# Recognizing a strand-and-loop surface on Bartonella PdeM

The surface this binder covers is built mostly from strands and loops, where the target's N-terminal segment lies beside residues from its C-terminal region. It mixes aromatic and aliphatic side chains with charged groups and exposed backbone. The target is PdeM, a ligase-associated DNA damage response endonuclease from an unclassified Bartonella, and its partner is a helical minibinder of 64 residues.

Target sequence: MRTAFKIGFCGQDLILDASGAIYWPSEKLLIIADLHFEKGNAFARQGHLIPPLDTKITIEKLTKLFAHYQPEAILSLGDSFHDTRIFNFIAPDIRQYLTSLSQQFHWIWISGNHDPFLPDNLNGEIVTKKKIQTLTFCHEPQKNGEKGQVSGHLHPAKRIKRYGASIRGFCFATDFSRLILPALGAYAGGLDLEHRAFNGLFDVKKLVAFLLHQGEIFPIKPQ

Starting binder: MSKREKLLEEIDEMLEYVSETPSTKGFKAFTRLFSLEEVVKKLDNDEVFDSFYEYFKEIVEEVE

A model of the two together, with the target as the first chain:
């Protein structure tokens, strides 16, 4: 049963994990897309019951990833701190967990904000863009970006139909010049790869989706 | 024969094999092999075929 898929991407060997993370062995770097802690807080502030699954599932996925890959550093592609006042409304156990991770691992926080800053209790590097070797990490996909762009934000998903069954899942999307990660969080909402938000981002002839389904990852041709 | 052509031929042979012996493992392998075939046929990029060949071999090992 395949829980990870190794690919070459712009001169680098990457491991696409069935959880939705990427591990980059030569850099000992775990790469994750948007963390949706802010959405859980916004939901709670509106007086709704917090859906414990979006936070708990994310924490469970991260815990398994750390145990399995034992990275030295973590890069998150989300705009997690656009409004740092929200950090004080995140559940205390999650704040403690993030604080612990920021002290235990070198953490690189990617922000879409022009002037990003970290909340007081978090350590790490916060930037709008990070280049490591041949790869450039940014929050949103950039049209006309250089080769080697890695981003999140759009949360790609795809539905396929096979012999009377319908399989829908989040997916990695790549034309091997650009790579977009799926959401790691439980409640992220996904955009089908046919959605207009993806127009002009990929060379369609080279586009592959790596579909996540029932703890497995496998390649599909989305068109 | 290219890497692409060889892999496609091996996928077709395995698709035929699993279709003749219906099972839960065979059905799972069939759907994965069919999706892999579509990727290998349509993808204009030879750089990743080693990864797809390794994935193919893993599917074969699961049904044997």
């Amino acid at each position: 049963m395949r829980t990870a898929f190794k690919i070459g991407f712009c001169g680098q060997d990457l491991i696409l994990d069935a959880s939705g993370a990427i591990y980059w062995p030569s850099e000992k770097l775990l790469i994750i897309a948007d963390l949706h802690f802010e959405k859980g807080n916004a939901f709670a502030r509106q007086g709704h019951l917090i859906p414990p699954l979006d936070t708990k599932i994310t924490i469970e996925k991260l815990t398994k990833l750390f145990a399995h890959y034992q990275p030295e550093a973590i890069l998150s592609l989300g705009d997690s701190f656009h409004d740092t006042r929200i950090f004080n409304f995140i559940a205390p156990d999650i704040r403690q967990y993030l604080t612990s991770l920021s002290q235990q691992f070198h953490w690189i926080w990617i922000s879409g904000n022009h002037d990003p800053f970290l909340p007081d209790n978090l350590n790490g590097e916060i930037v709008t863009k990070k280049k490591i070797q041949t790869l450039t990490f940014c929050h949103e996909p950039q049209k006309n970006g250089e080769k080697g762009q890695v981003s999140g934000h759009l949360h790609p998903a795809k539905r396929i139909k096979r012999y009377g069954a319908s399989i829908r899942g989040f997916c990695f999307a790549t034309d091997f010049s650009r790579l977009i990660l799926p959401a790691l969080g439980a409640y992220a909402g996904g955009l089908d790869l046919e959605h207009r938000a993806f127009n002009g981002l990929f060379d369609v002839k080279k586009l592959v989706a790596f579909l996540l389904h029932q703890g497995e990852i496998f390649p599909i041709k989305p068109q | 024969m290219s890497k692409r052509e060889k892999l496609l031929e091996e996928i077709d042979e395995m698709l035929e094999y699993v279709s003749e012996t219906p099972s839960t493992k065979g059905f799972k392998a069939f759907t994965r092999l069919f999706s892999l075939e579509e990727v290998v046929k349509k993808l204009d990029n030879d750089e990743v075929f080693d990864s797809f060949y390794e994935y193919f071999k893993e599917i074969v090992e699961e049904v044997e």

Nothing here is measured in a laboratory: the structures are computed, and each effect is judged from the predicted interface.

## Round 1: Val48Asn

Val48, in the binder's third helix, rests against the target's Phe176. With asparagine in its place, the design comes out far ahead in the prediction and becomes the running best.

Asn48 touches target Ile7 and hydrogen-bonds to the backbone of Gly8, so the likely gain is an amide pairing with exposed backbone, which valine cannot do. The nearby binder loop also shifts: Asp44 trades a backbone hydrogen bond with target Lys205 for a salt bridge with Lys206.

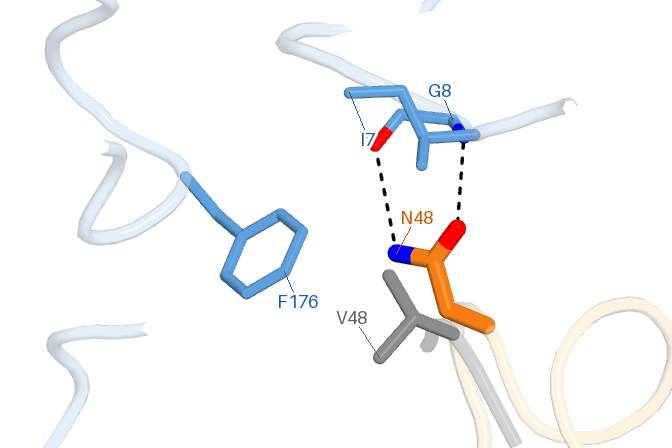
Val48Asn beside target Ile7, Gly8 and Phe176, with the old side chain gray, the new one orange and target residues blue. Dashes in these pictures mark polar contacts in a single prediction; the description keeps to bonds found in a majority of the models.

## Round 2: Glu38Tyr, Asn48Ser and Tyr55Trp

Glu38, in the second helix, forms a salt bridge with target Arg162. Asn48 holds its backbone hydrogen bond, and Tyr55, in the third helix, lies against target Arg2, Phe5, Phe218 and Pro219. Editing all three puts the design far behind in the prediction. The binder cannot be placed reliably, and no single edit can be blamed.

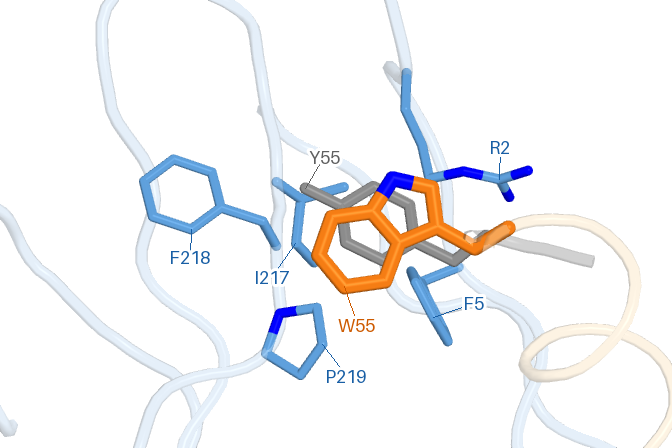
Tyr55Trp among target Arg2, Phe5, Phe218 and Pro219.

## Round 3: Arg32Leu

Leucine replaces Arg32, a second-helix residue that pairs with target Glu216. The variant comes out behind. Leu32 leans on target Phe218, and this nonpolar contact apparently does not make up for the long, charged side chain.

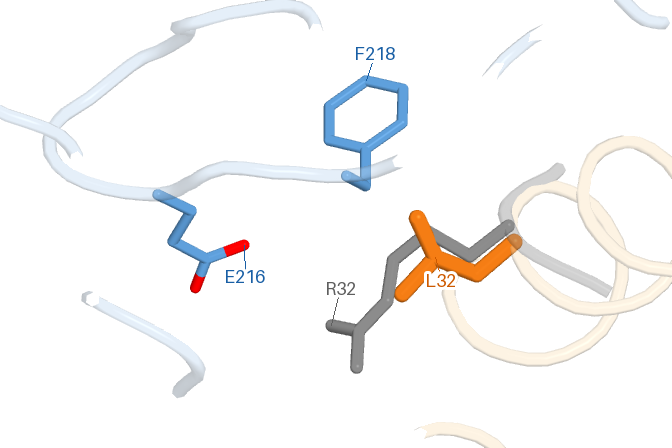
Arg32Leu near target Glu216 and Phe218.

## Round 4: Glu38Trp

Glu38, the partner of target Arg162, becomes tryptophan. The prediction places this design far behind the running best. The indole lies against target Lys221, and the probable cost is leaving Arg162 without its countercharge.

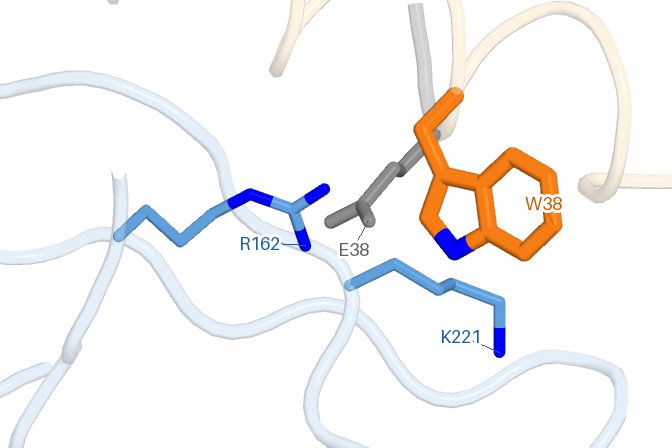
Glu38Trp with target Arg162 and Lys221.

## Round 5: Arg32Asn, Ser51Ile and Glu62Met

Arg32 pairs with target Glu216, while Ser51 and Glu62, in the third helix, hydrogen-bond to the target backbone at Lys6 and Met1 respectively. Together the edits come out behind.

Ile51 nestles against target Phe5, Lys6 and Ile7, but Asn32 and Met62 find no lasting partner. The lost polar interactions may outweigh the added packing, though their shares cannot be separated.

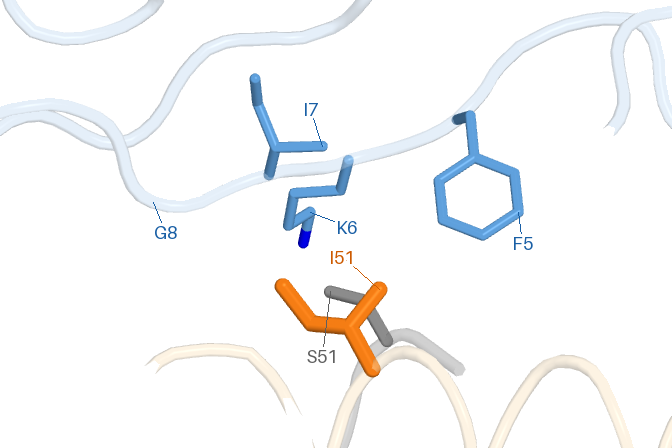
Ser51Ile alongside target Phe5, Lys6, Ile7 and Gly8.

## Round 6: Lys28Arg, Glu47Ser and Tyr55Trp

Lys28, in the second helix, forms a salt bridge with target Glu216. In the third, Glu47 grazes target Gly8 and Tyr55 meets the patch around target Phe5 and Phe218. This combination falls far behind in the prediction, with no dependable bound arrangement. It shares Tyr55Trp with round 2, which is suggestive but does not isolate that edit.

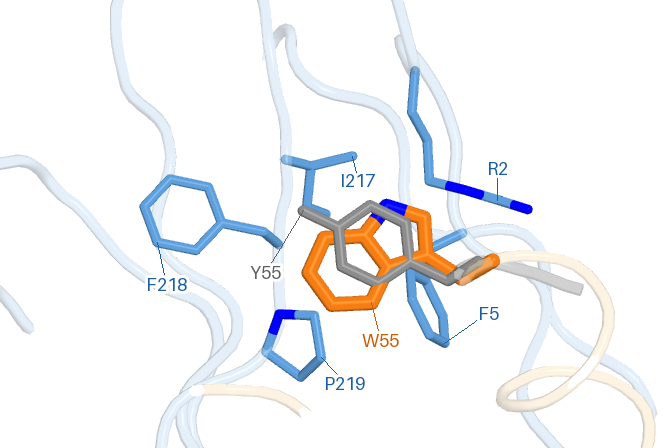
Tyr55Trp with target Arg2, Phe5, Ile217, Phe218 and Pro219.

## Round 7: Tyr55Trp

Here the only change is tryptophan for Tyr55, whose ring contacts target Arg2, Phe5, Phe218 and Pro219. The design comes out far behind, and its placement is again uncertain. This edit alone is enough for a large setback, plausibly because the fused rings are too bulky for the site.

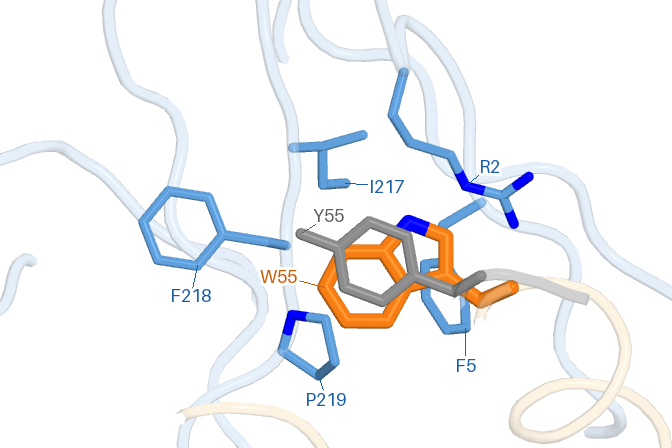
Tyr55Trp and the target residues around it, including Phe5, Phe218 and Pro219.

## Round 8: Lys28Tyr, Glu38Trp and Tyr55Val

Lys28 and Glu38 pair with target Glu216 and Arg162 respectively, and Tyr55 covers the target's aromatic patch. Replacing them leaves the design far behind, without a trustworthy model of the complex. Glu38Trp is already costly alone, so the result says little about valine at position 55.

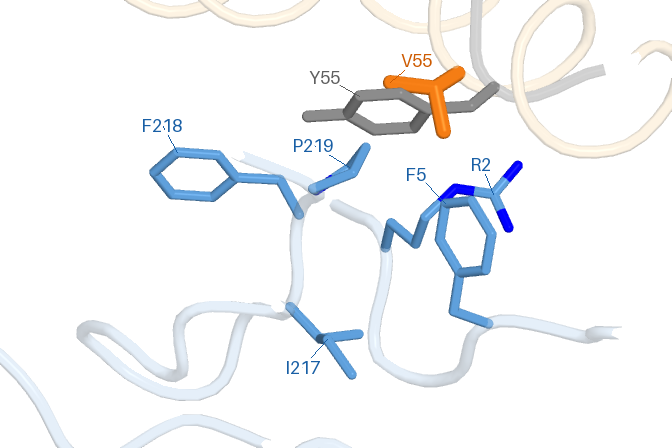
Tyr55Val amid target Arg2, Phe5, Phe218 and Pro219.

## Round 9: Glu62Lys

Glu62 hydrogen-bonds to the backbone of target Met1 but sits near the like-charged Glu216. Reversing its charge leaves the prediction about level, and the glutamate stays. Lys62 only brushes target Met1, Arg2 and Glu216. Relief from repulsion may offset the lost bond, or this position may simply matter little.

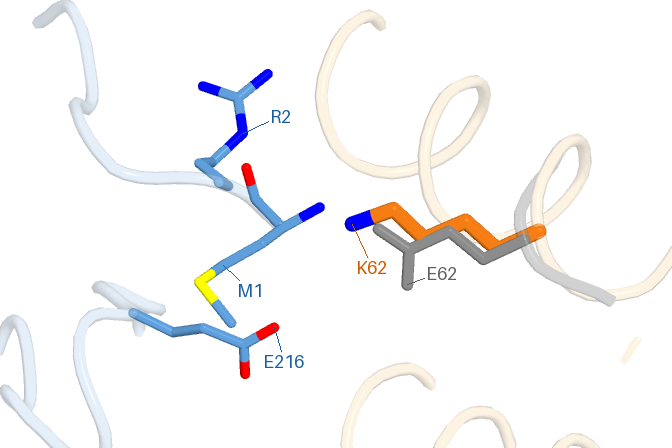
Glu62Lys near target Met1, Arg2 and Glu216.

## Round 10: Glu38Phe

Phenylalanine takes the place of Glu38, which bridges to target Arg162. The result lands far behind in the prediction. Like tryptophan, the ring settles against target Lys221. Two aromatic replacements now suggest that packing here is a poor substitute for pairing with the arginine.

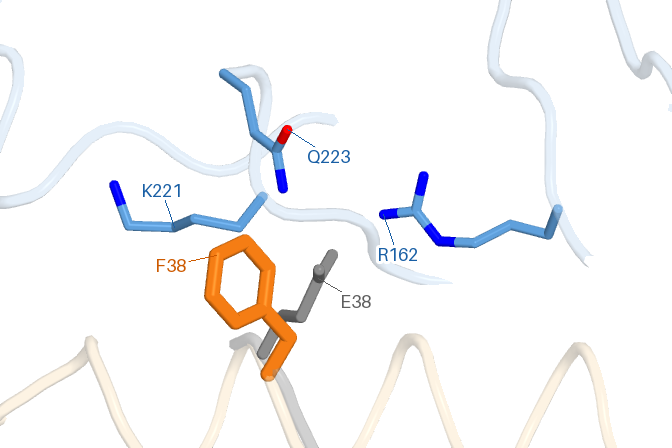
Glu38Phe with target Arg162, Lys221 and Gln223.

## Round 11: Tyr55Phe

This edit removes the hydroxyl from Tyr55, the ring set against target Arg2, Phe5, Phe218 and Pro219. It comes out ahead in the prediction, and Phe55 joins Asn48 in the running best.

The ring keeps the same neighbors. Elsewhere, binder Leu43 gains contact with target Phe176 and Lys206, while binder Asp44 loses its salt bridge. This largely nonpolar site probably suits a single ring with no hydroxyl to accommodate or strip of water.

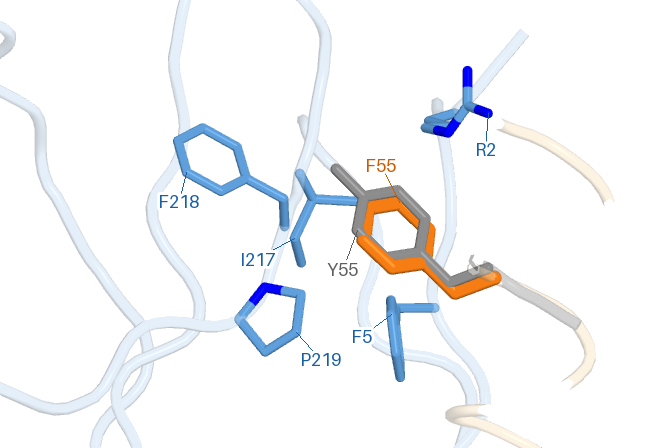
Tyr55Phe among target Arg2, Phe5, Phe218 and Pro219.

## Round 12: Val39Ala

Val39, in the second helix, fits among target Val208, Pro219, Ile220 and Lys221. Trimmed to alanine, it sends the design far behind, and no reliable binding geometry emerges. Valine's branched side chain likely fills a hydrophobic space that a methyl group cannot.

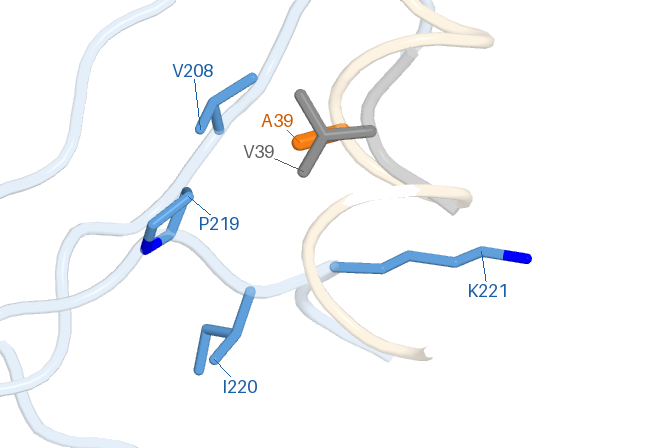
Val39Ala beside target Val208, Pro219, Ile220 and Lys221.

## Round 13: Phe34Glu, Glu58Ser and Ile59Val

Phe34, in the second helix, rests on target Arg162. In the third, Glu58 skims target Met1 and Arg2, and Ile59 has no persistent target contact. The trio comes out ahead in the prediction, and all three edits enter the running best.

Glu34 forms a salt bridge with target Arg162 and a hydrogen bond with Tyr163. Ser58 bonds through its backbone to target Arg2, which binder Val59 also touches. Better polar pairing may explain the gain, but no edit can claim it alone. Binder Arg32 loses its bridge to target Glu216, so that pair appears dispensable in this setting.

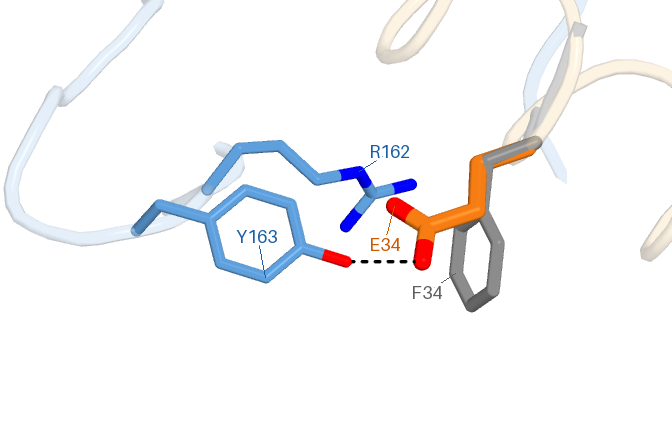
Phe34Glu with target Arg162 and Tyr163.

## Round 14: Glu62Asp

Glu62 now forms a salt bridge with target Arg2, still close to Glu216. Shortened to aspartate, it gives a roughly even prediction, and the edit is not kept. Asp62 preserves the bridge and avoids the like charge, suggesting that this repulsion costs little.

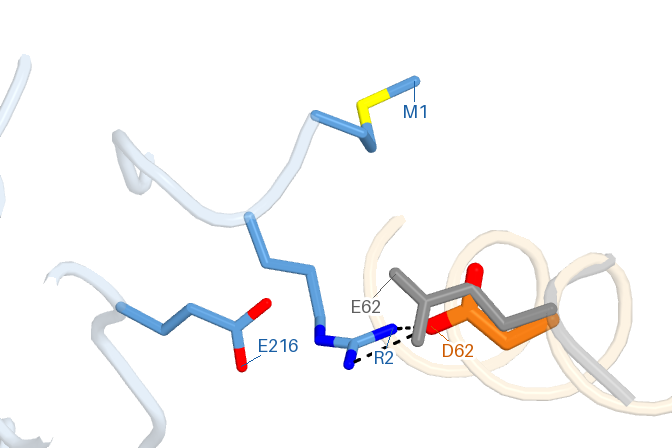
Glu62Asp near target Met1, Arg2 and Glu216.

## Round 15: Thr31Ile

Isoleucine replaces Thr31, a second-helix residue touching target Arg162. The design comes out about level, so the running best stands. Ile31 makes only glancing contact with target Ile160, Arg162 and Ile167. Binder Arg32 regains its salt bridge as Ser58 loses its hydrogen bond, changes that may cancel.

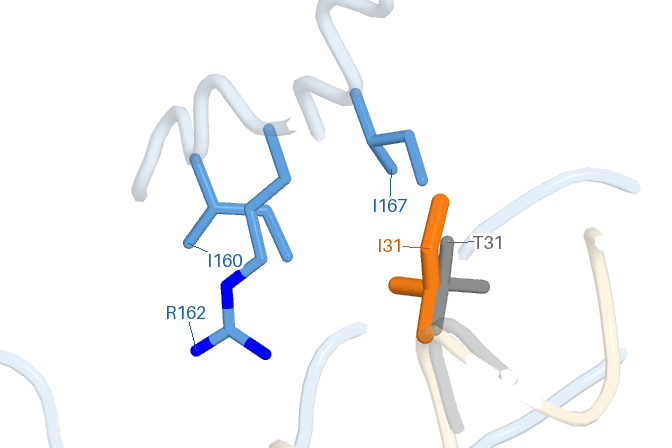
Thr31Ile near target Ile160, Arg162 and Ile167.

## Round 16: Arg4Lys

Arg4, in the binder's first helix, has no regular contact with the target. The lysine variant comes out behind and is dropped. Lys4 finds no target partner either, and although some packing shifts elsewhere, the contacts do not clearly explain the result.

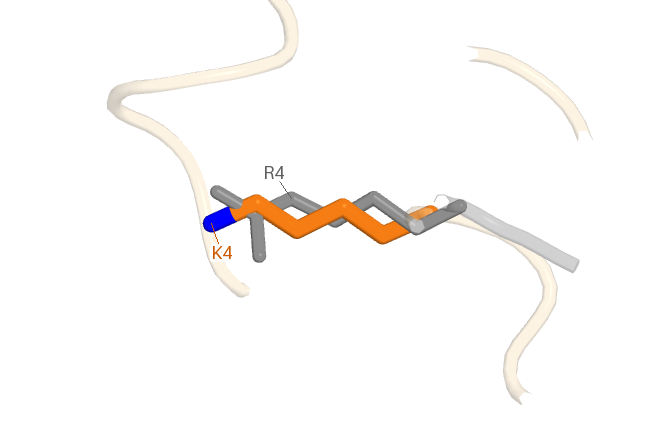
Arg4Lys, with no target residue close enough to be drawn.

## What the target asks of a binder

The overall best is the round 13 design, carrying Phe34Glu, Val48Asn, Tyr55Phe, Glu58Ser and Ile59Val. It comes out far ahead of the start in the prediction, with a confidently modelled interface.

Final binder: MSKREKLLEEIDEMLEYVSETPSTKGFKAFTRLESLEEVVKKLDNDENFDSFYEFFKSVVEEVE

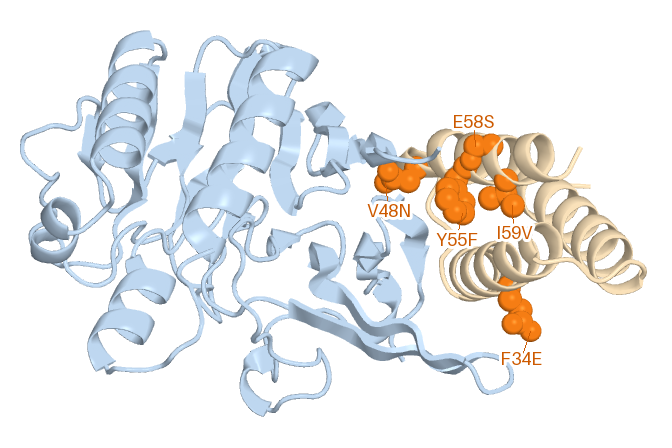
The final complex, with the target pale blue, the binder pale orange and side chains that differ from the start as orange spheres.

The predictions favor a closely fitted nonpolar center on the binder's second and third helices: phenylalanine at position 55 against target Phe5, Phe218 and Pro219, and valine at 39 against target Val208 and Ile220. Around it they favor asparagine at 48, bonding to the backbone of target Gly8, and an acidic partner for target Arg162. Binder Glu38 fills that role at first. In the final model Glu34, introduced with two other edits, takes it over, while Glu38 lies against target Lys221.

Binder positions 31 and 62 tolerate the single edits tried. The predictions argue against tryptophan at 55, alanine at 39, leucine at 32, lysine at 4, and an aromatic ring in place of the glutamate that pairs with target Arg162.